Mutating a nanobody against a DUF305 domain-containing protein

The target is a DUF305 domain-containing protein from a Pseudonocardiales bacterium: MSRPATDPGSPVQPESPGTLAEAQHAVASCRPAPTALLSEWLAYHQRSAAWYAEVAEIDRGHHHEALAMAEQHRELAKKIKTQISAQRPIGEEDRG

The starting nanobody, numbered sequentially rather than by an antibody scheme, is: QVQLVESGGALVQPGGSLRLSCAASGRTSGINGMRWYRQAPGKEREWVAYISYVTGRKLYEDSVKGRFTISRDDARNTVYLQMNSLKPEDTAVYYCAASLLIGYDLIDYWGQGTQVTVSS

The two are predicted to dock like this:
């Protein structure tokens, strides 16, 4: 009897983590490169905040911790969004 | 790089109070938030409290809500955990953790912990 033991190792994308530990892993896996665009960092923090907010309602034993993590990412996303609006011309970064 | 040093841990009787301190030194201007965790022997580390350096919002684990208060003193780069109505189940090593903004990323730094023992 043969087995498809070498079936595809298709990457499993972290779409909807169900526990705080899974959310932390997914967030770490999606971290942009240090040189990534501000828009990429914004999207990363917005997604991270959404994952933690969702997990807070699913993984009830970690409800408040997940909300705290969501808060941190949301606050940083808001800061980056403001910076993008203020720094649309690249030469304006040093005003801050 | 940031160094965090917890202090204030002690042996205290049930119903007593303690105030823990988490003093930050080094590049403290990047701190975005502070958390307290605790770990009792043989148990997984659990989150206790959080304070945002951006909004001042505070959150607590349900079992400490109403008994513990997190606060900060910016002038001293220190966060406190006021613990009242202490119970034997509060016995643990307490750790603070800082989330630092480095570039656009949040990186966690941890203290070494301070022992709290609640016993008759």
């Amino acid at each position: 009897m043969s087995r498809p033991a070498t079936d595809p190792g298709s990457p499993v994308q972290p779409e909807s983590p169900g526990t705080l530990a899974e959310a932390q892993h997914a967030v770490a896996s999606c971290r942009p490169a240090p040189t990534a665009l501000l828009s990429e960092w914004l999207a990363y923090h917005q997604r991270s905040a959404a994952w933690y907010a969702e997990v807070a309602e699913i993984d009830r034993g970690h409800h408040h911790e997940a909300l705290a993590m969501a808060e941190q990412h949301r606050e940083l996303a808001k800061k980056i969004k403001t910076q993008i609006s203020a720094q649309r011309p690249i030469g304006e970064e040093d005003r801050g | 790089q940031v160094q965090l040093v917890e202090s204030g841990g002690a042996l205290v009787q049930p119903g007593g109070s303690l105030r823990l301190s988490c003093a930050a030194s080094g590049r403290t201007s990047g701190i975005n938030g502070m958390r307290w965790y605790r770990q009792a022997p043989g148990k997984e580390r659990e989150w206790v409290a959080y304070i945002s350096y951006v909004t001042g919002r505070k959150l607590y684990e349900d079992s400490v809500k109403g008994r513990f208060t997190i606060s900060r003193d910016d002038a001293r780069n220190t966060v406190y955990l006021q613990m009242n109505s202490l119970k034997p189940e509060d016995t643990a090593v307490y750790y603070c953790a800082a989330s630092l903004l480095i570039g656009y990323d949040l990186i966690d730094y941890w203290g070494q912990g301070t022992q709290v023992t609640v016993s008759s």

Every structure and every effect on binding described here comes from computation, not from experiment.

Once R35→Y and Y50→S are in the nanobody, predicted affinity is far lower. In the starting design, R35 in CDR1 hydrogen-bonds to target Q72, and Y50 in CDR2 rests against target A68 and Q72. The variant cannot be placed reliably on the target. Removing an aromatic ring from this helical surface may be costly, but the two mutations cannot be judged separately. The starting design remains the baseline.

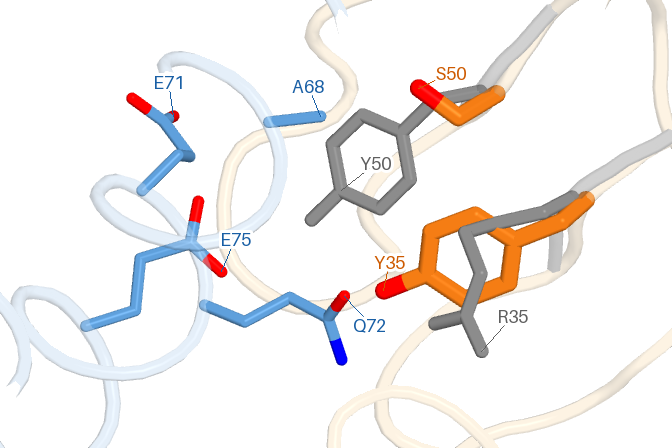
R35→Y and Y50→S laid onto the starting pose near target A68, E71, Q72 and E75, with old side chains gray, new ones orange and target residues blue. The close-ups each come from a single predicted structure, whose polar contacts are dashed; the text counts only contacts that most of the models share.

Affinity after Y104→D and D105→W, both in CDR3, is expected to be greatly reduced. Y104 normally nestles among target L38, W41, I80 and Q83, hydrogen-bonding to Q83 and, through the backbone, to H45. D105 lies against target W41 and forms a salt bridge with target R31. No dependable complex emerges, plausibly because the pair puts a charge into a largely hydrophobic patch while removing a complementary charge next door.

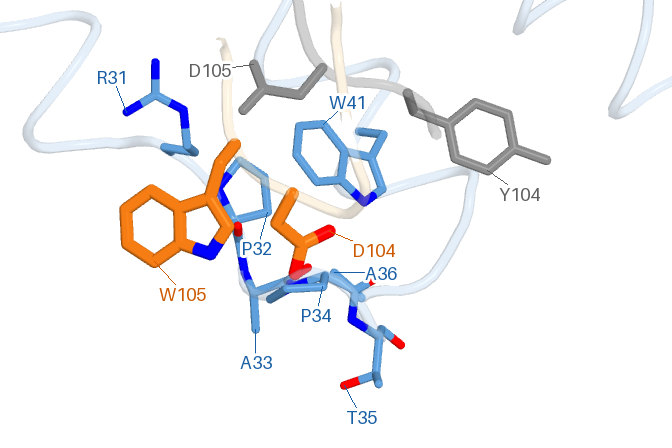
Y104→D and D105→W superimposed on the starting pose, beside target R31, P34 and W41.

Relative to the baseline, Y104→F is predicted to bind about equally well. Phenylalanine keeps the contacts with target L38 and W41 and the backbone bond to H45, but gives up I80 and Q83. Elsewhere, binder Y50 gains a hydrogen bond to target E71, while binder R35, T55 and R57 each lose a polar interaction. The tyrosine hydroxyl appears dispensable, but removing it brings no gain, so Y104 stays.

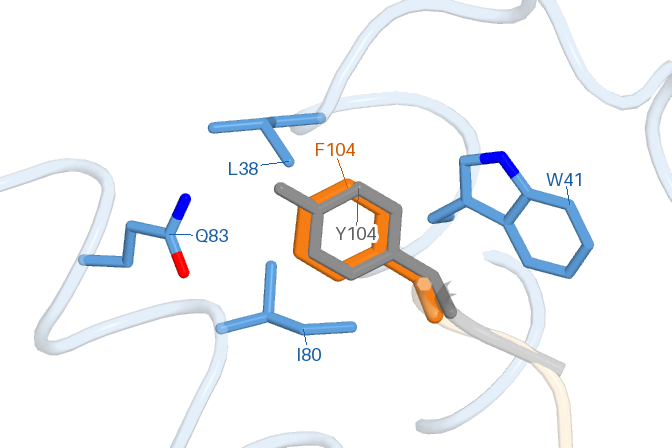
Y104→F among target L38, W41, I80 and Q83.

In models of the complex, the variant with N32→H and Y104→I binds far less favorably than the baseline. N32, in CDR1, has no consistent partner beforehand, whereas Y104 covers the patch around target W41. Branched isoleucine may fit there less well than a flat ring, but without a trustworthy structure the histidine could equally be responsible. Neither mutation is kept.

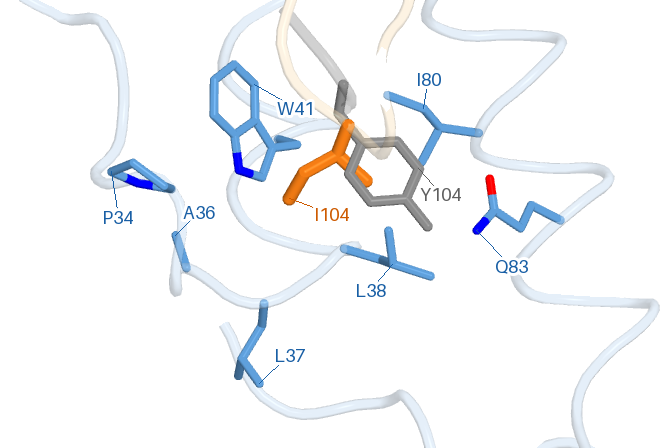
Y104→I with nearby target residues, including L38, W41, I80 and Q83.

When introduced into CDR2, V54→G improves predicted binding. Valine presses against target E75, while glycine only grazes it, and binder Y50 picks up a contact with target E71. Taking a branched hydrophobic group away from a carboxylate may let the loop settle more comfortably against the helix. This variant becomes the baseline.

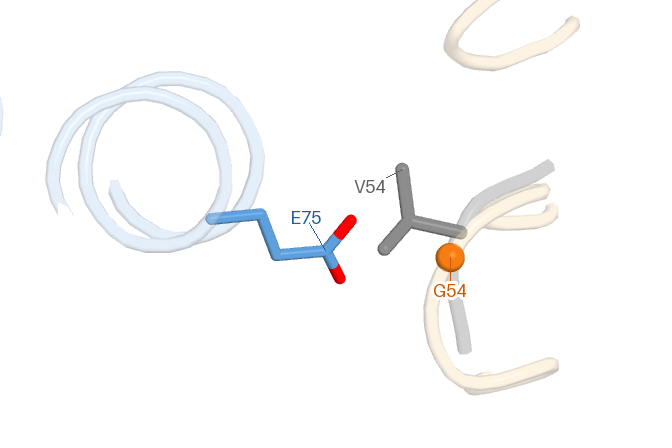
V54→G beside target E75.

The N32→L variant binds the target less well, according to the prediction. In the new baseline, N32 hydrogen-bonds to target K79. Leucine cannot make that bond and only brushes target E75, L76 and K79. Binder R35 also loses its bond to target Q72, and binder T55 its packing against target E75. In this setting, leucine seems to surrender polar contacts without finding a snug fit in return, and it is not adopted.

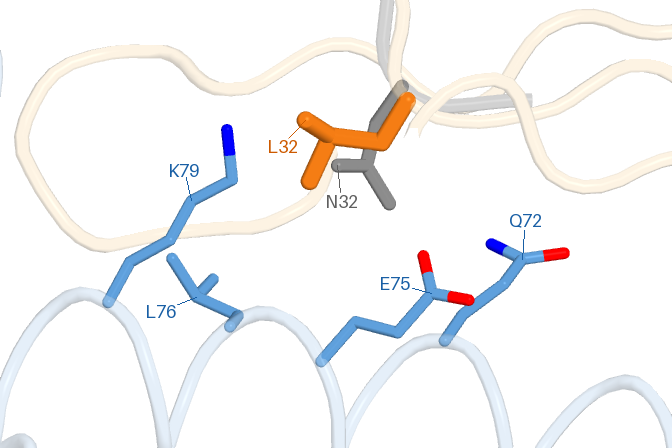
N32→L near target Q72, E75, L76 and K79.

Once R57→K and L101→I are in place, computed affinity is higher. In CDR2, lysine lies against target E71, which the baseline's arginine hardly reaches. In CDR3, isoleucine keeps leucine's contact with target L76 and adds one with K79. Both conservative mutations may refine the fit, though neither can be credited alone. Both are carried forward.

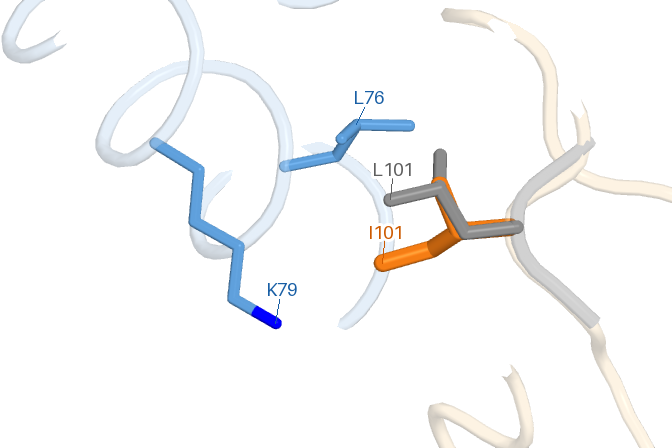
L101→I beside target L76 and K79.

Predicted affinity after S99→A is improved. This CDR3 serine hydrogen-bonds to target Q72, whereas alanine makes only marginal contact. Meanwhile, binder N32 gains a hydrogen bond to the backbone of Q72. A hydroxyl must shed water to enter an interface, so the serine's bond may have been worth less than the arrangement that replaces it. A99 joins the baseline.

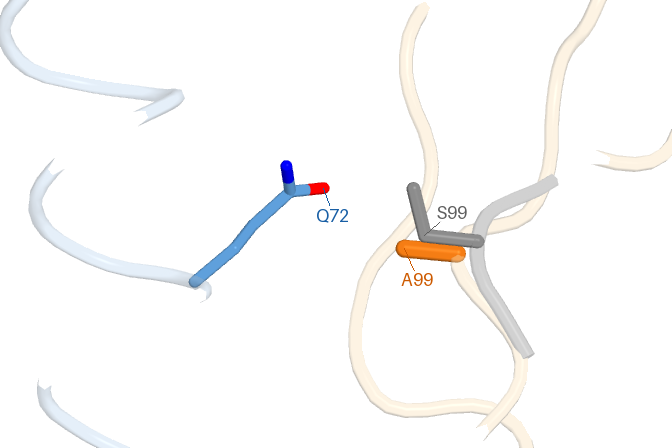
S99→A next to target Q72.

Compared with that baseline, I101→F is expected to bind far worse. Both side chains touch target L76 and K79, so the contacts alone do not explain the drop. One possibility is that a site suited to leucine or isoleucine cannot comfortably hold a larger, rigid ring. I101 stays.

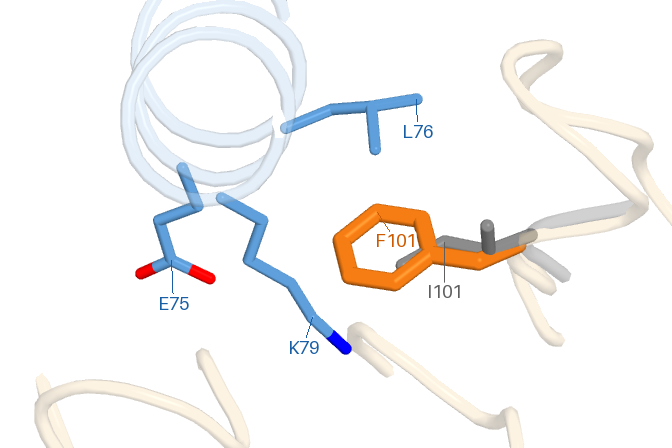
I101→F near target E75, L76 and K79.

In the modelled complex, the variant carrying K57→T and Y104→G binds much less favorably. K57 only skims target E71 in the current baseline, while Y104 retains its broad contact with target L38, W41, I80 and Q83. Glycine removes the ring and threonine removes a positive charge near a glutamate, but the variant has no reliable binding geometry to show which matters. Both are discarded.

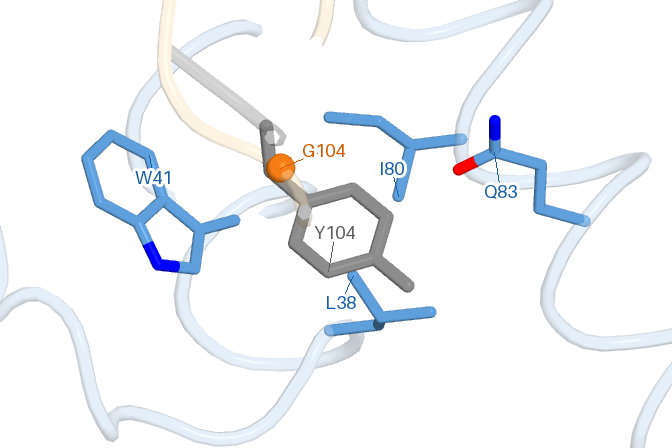
Y104→G with target L38, W41, I80 and Q83.

When introduced together, T55→S and Y104→G have essentially no effect on predicted binding. G104 loses all of tyrosine's side-chain contacts but preserves the backbone bond to target H45. In CDR2, where T55 hydrogen-bonds only to target E75, serine bonds to both E71 and E75 and adds a backbone bond to E75. Binder R35 gains packing against target Q72, and binder Y37 loses its bond to target E65. The ring at position 104 is therefore not always required, perhaps because gains elsewhere can offset its loss. The baseline is unchanged.

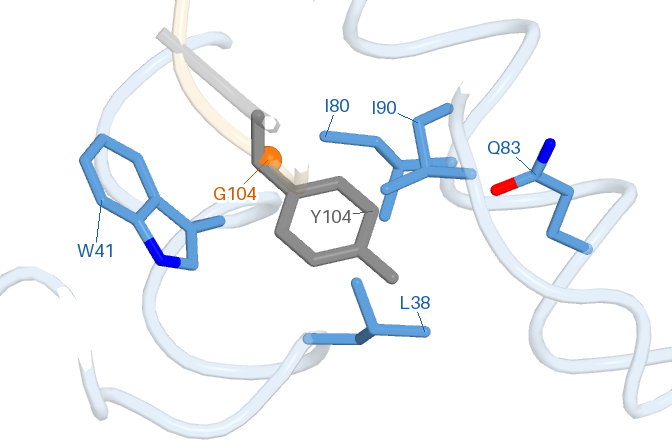
Y104→G with target L38, W41, I80, Q83 and I90.

The variant with N32→D and L106→H binds far worse, as modelled. Beforehand, N32 bonds to the backbone of target Q72, and L106 in CDR3 sits against target Q72, H73 and L76. The variant's placement is uncertain. Aspartate may be repelled by nearby target E75, and polar histidine may be a poor substitute for a packed leucine. Neither is retained.

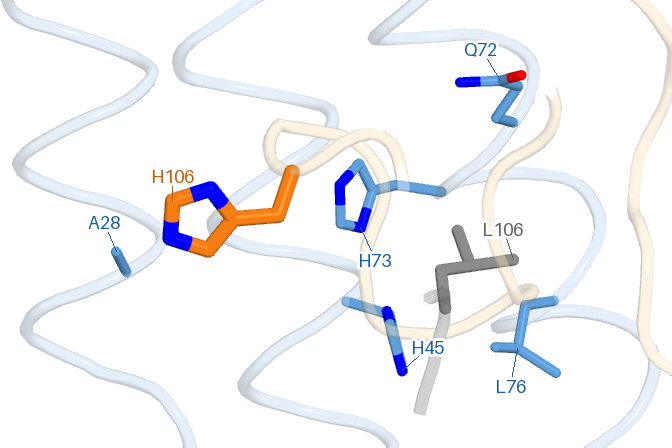
L106→H laid onto the baseline pose, near target H45, Q72, H73 and L76.

Once N32→L and Y50→W are both in the sequence, affinity is predicted to rise. Leucine trades asparagine's bond to the target backbone for packing against Q72 and E75. Tryptophan keeps tyrosine's contacts with target A68, E71 and Q72 and adds a hydrogen bond to Q72. Binder R35 loses its own bond to Q72, and binder L106 loses touch with target H73. Since N32→L alone was unfavorable earlier, its effect may depend on its neighbors, or tryptophan may outweigh its cost. The pair enters the baseline.

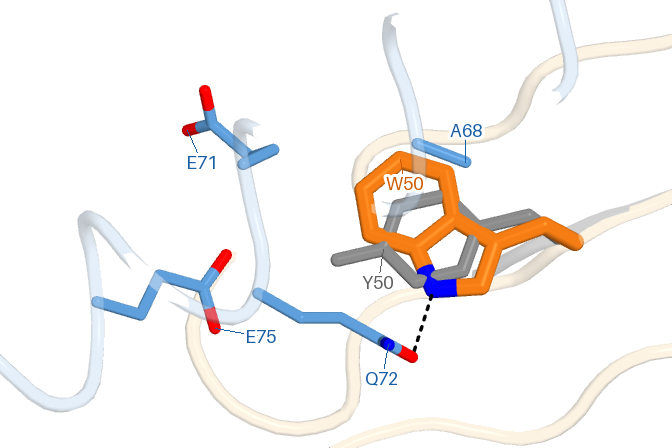
Y50→W against target A68, E71, Q72 and E75.

Computed affinity after G54→S is about the same. Serine makes firmer contact with target E75 than glycine does, without evident benefit. Taken with the earlier valine, this suggests that the position accepts a small residue more readily than a branched hydrophobic one. G54 remains.

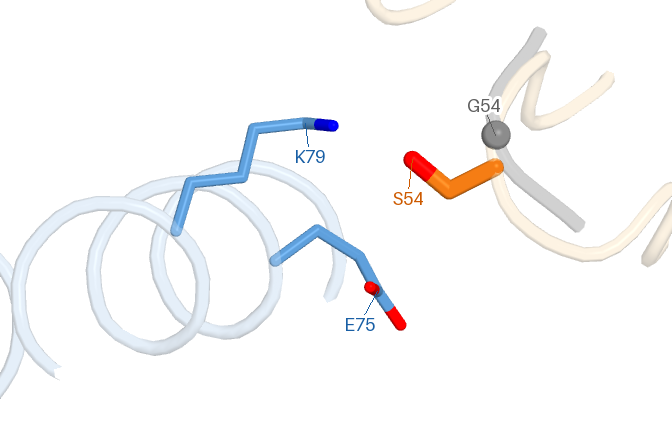
G54→S near target E75 and K79.

Relative to the baseline, T55→S is expected to bind much the same. Threonine and serine both make only glancing contact with target E75 here, and the extra bonds that serine formed alongside Y104→G do not appear. Threonine's methyl group seems to matter little, and T55 is left in place.

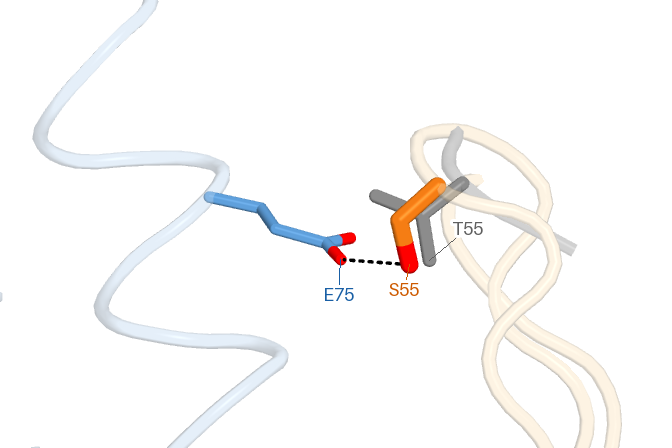
T55→S beside target E75.

In the computed complex, the variant with G33→Q and L106→V binds far less favorably. Glutamine in CDR1 presses against target Q72, which glycine scarcely meets, while the shorter valine keeps Q72 but no longer reaches target L76. Binder W50 loses both its packing and its hydrogen bond with Q72, although binder R35 regains a bond there. Crowding around Q72, lost hydrophobic contact, or both could account for the result. The baseline stands.

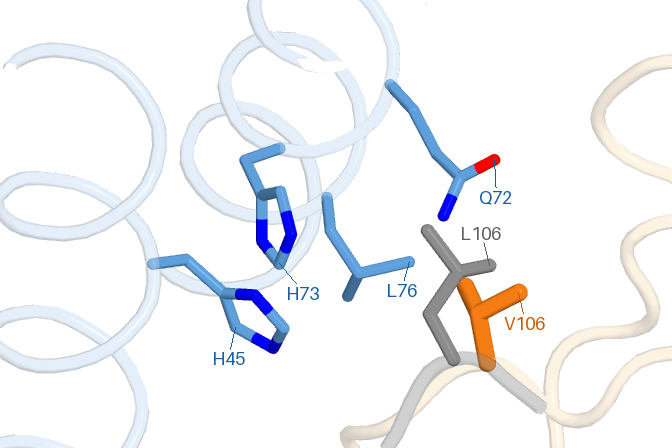
L106→V among target H45, Q72, H73 and L76.

When introduced into this binder, S52→R and Y104→W impair predicted binding. In CDR2, serine's hydrogen bond to target E75 gives way to salt bridges with E71 and E75 and packing against E71. Tryptophan covers the same patch as tyrosine and keeps the backbone bond to target H45, but lacks the hydrogen bond to Q83. Binder L106 also regains target H73. These plentiful contacts do not explain the decline, and the pair is dropped.

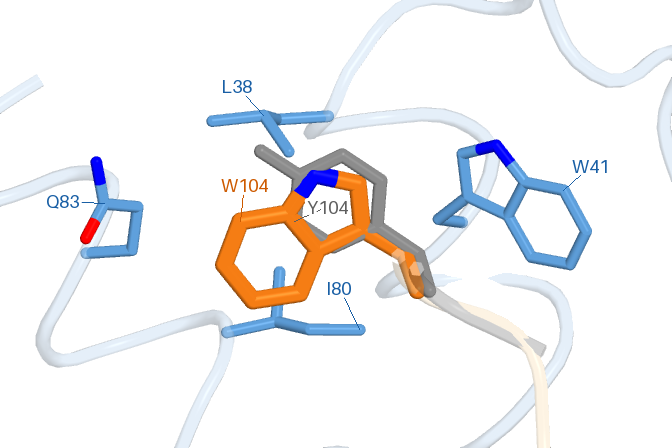
Y104→W among target L38, W41, I80 and Q83.

The variant with S52→R alone binds worse than the baseline, by prediction. Arginine again replaces serine's hydrogen bond with salt bridges to target E71 and E75, so this mutation could suffice to explain the previous result. Desolvating and immobilizing a long, charged side chain may cost more than those bridges return. S52 is kept.

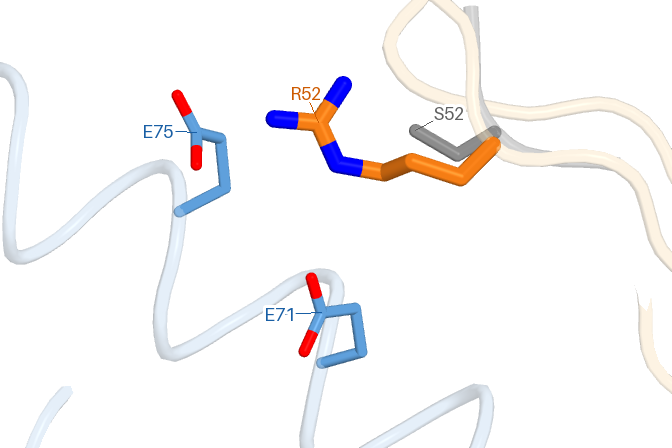
S52→R beside target E71 and E75.

Once L32→G and W50→L are in the sequence, expected affinity is far lower. In the baseline, L32 contacts target Q72 and E75, while W50 spans target A68, E71 and Q72 and hydrogen-bonds to Q72. The variant yields no convincing complex. Shrinking both residues probably strips too much contact from this helix, though their separate shares are unknown. Neither mutation is kept.

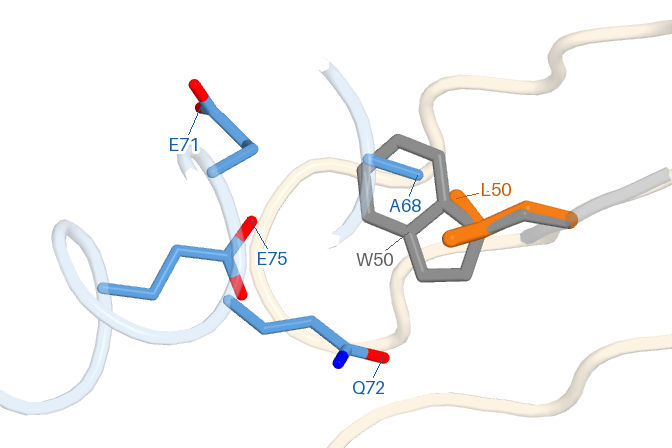
W50→L superimposed on the baseline pose, near target A68, E71, Q72 and E75.

The best design overall carries N32→L, Y50→W, V54→G, R57→K, S99→A and L101→I. Its interface is modelled with confidence, and it is predicted to bind far better than the starting nanobody. Its sequence is: QVQLVESGGALVQPGGSLRLSCAASGRTSGILGMRWYRQAPGKEREWVAWISYGTGKKLYEDSVKGRFTISRDDARNTVYLQMNSLKPEDTAVYYCAAALIIGYDLIDYWGQGTQVTVSS

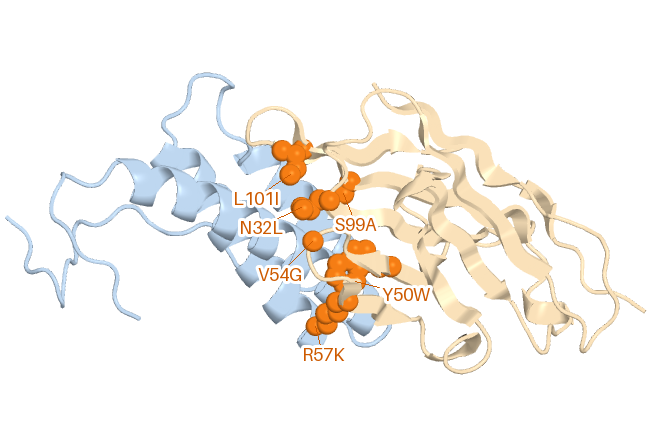
The final complex, with the target pale blue, the binder pale orange and the side chains that differ from the start as orange spheres.

Against this target, the predictions favor a close fit along the helical surface from H64 to K79, especially around Q72. On the binder, that means a large aromatic residue at position 50, best seen as tryptophan paired with L32, and medium-sized aliphatic residues, I101 and L106, against target L76. Small residues suit binder positions 52, 54 and 99: serine to bond with target E75, glycine or serine, and alanine, respectively. Framework residues Y37, W47, L59, D62 and K65 extend the interface over target H64 to A68, though no variant tests them.

At the other end of the site, binder D105 pairs with target R31, and Y104 covers the patch around target L38 and W41. Phenylalanine serves about as well at position 104, and the backbone bond to target H45 persists in every reliably modelled replacement, even glycine. The predictions disfavor phenylalanine at binder position 101 and arginine at 52, despite its salt bridges. With less certainty, because the mutations come in pairs, they also argue against shrinking position 50, replacing L106, enlarging G33 or exchanging Y104 and D105 for aspartate and tryptophan.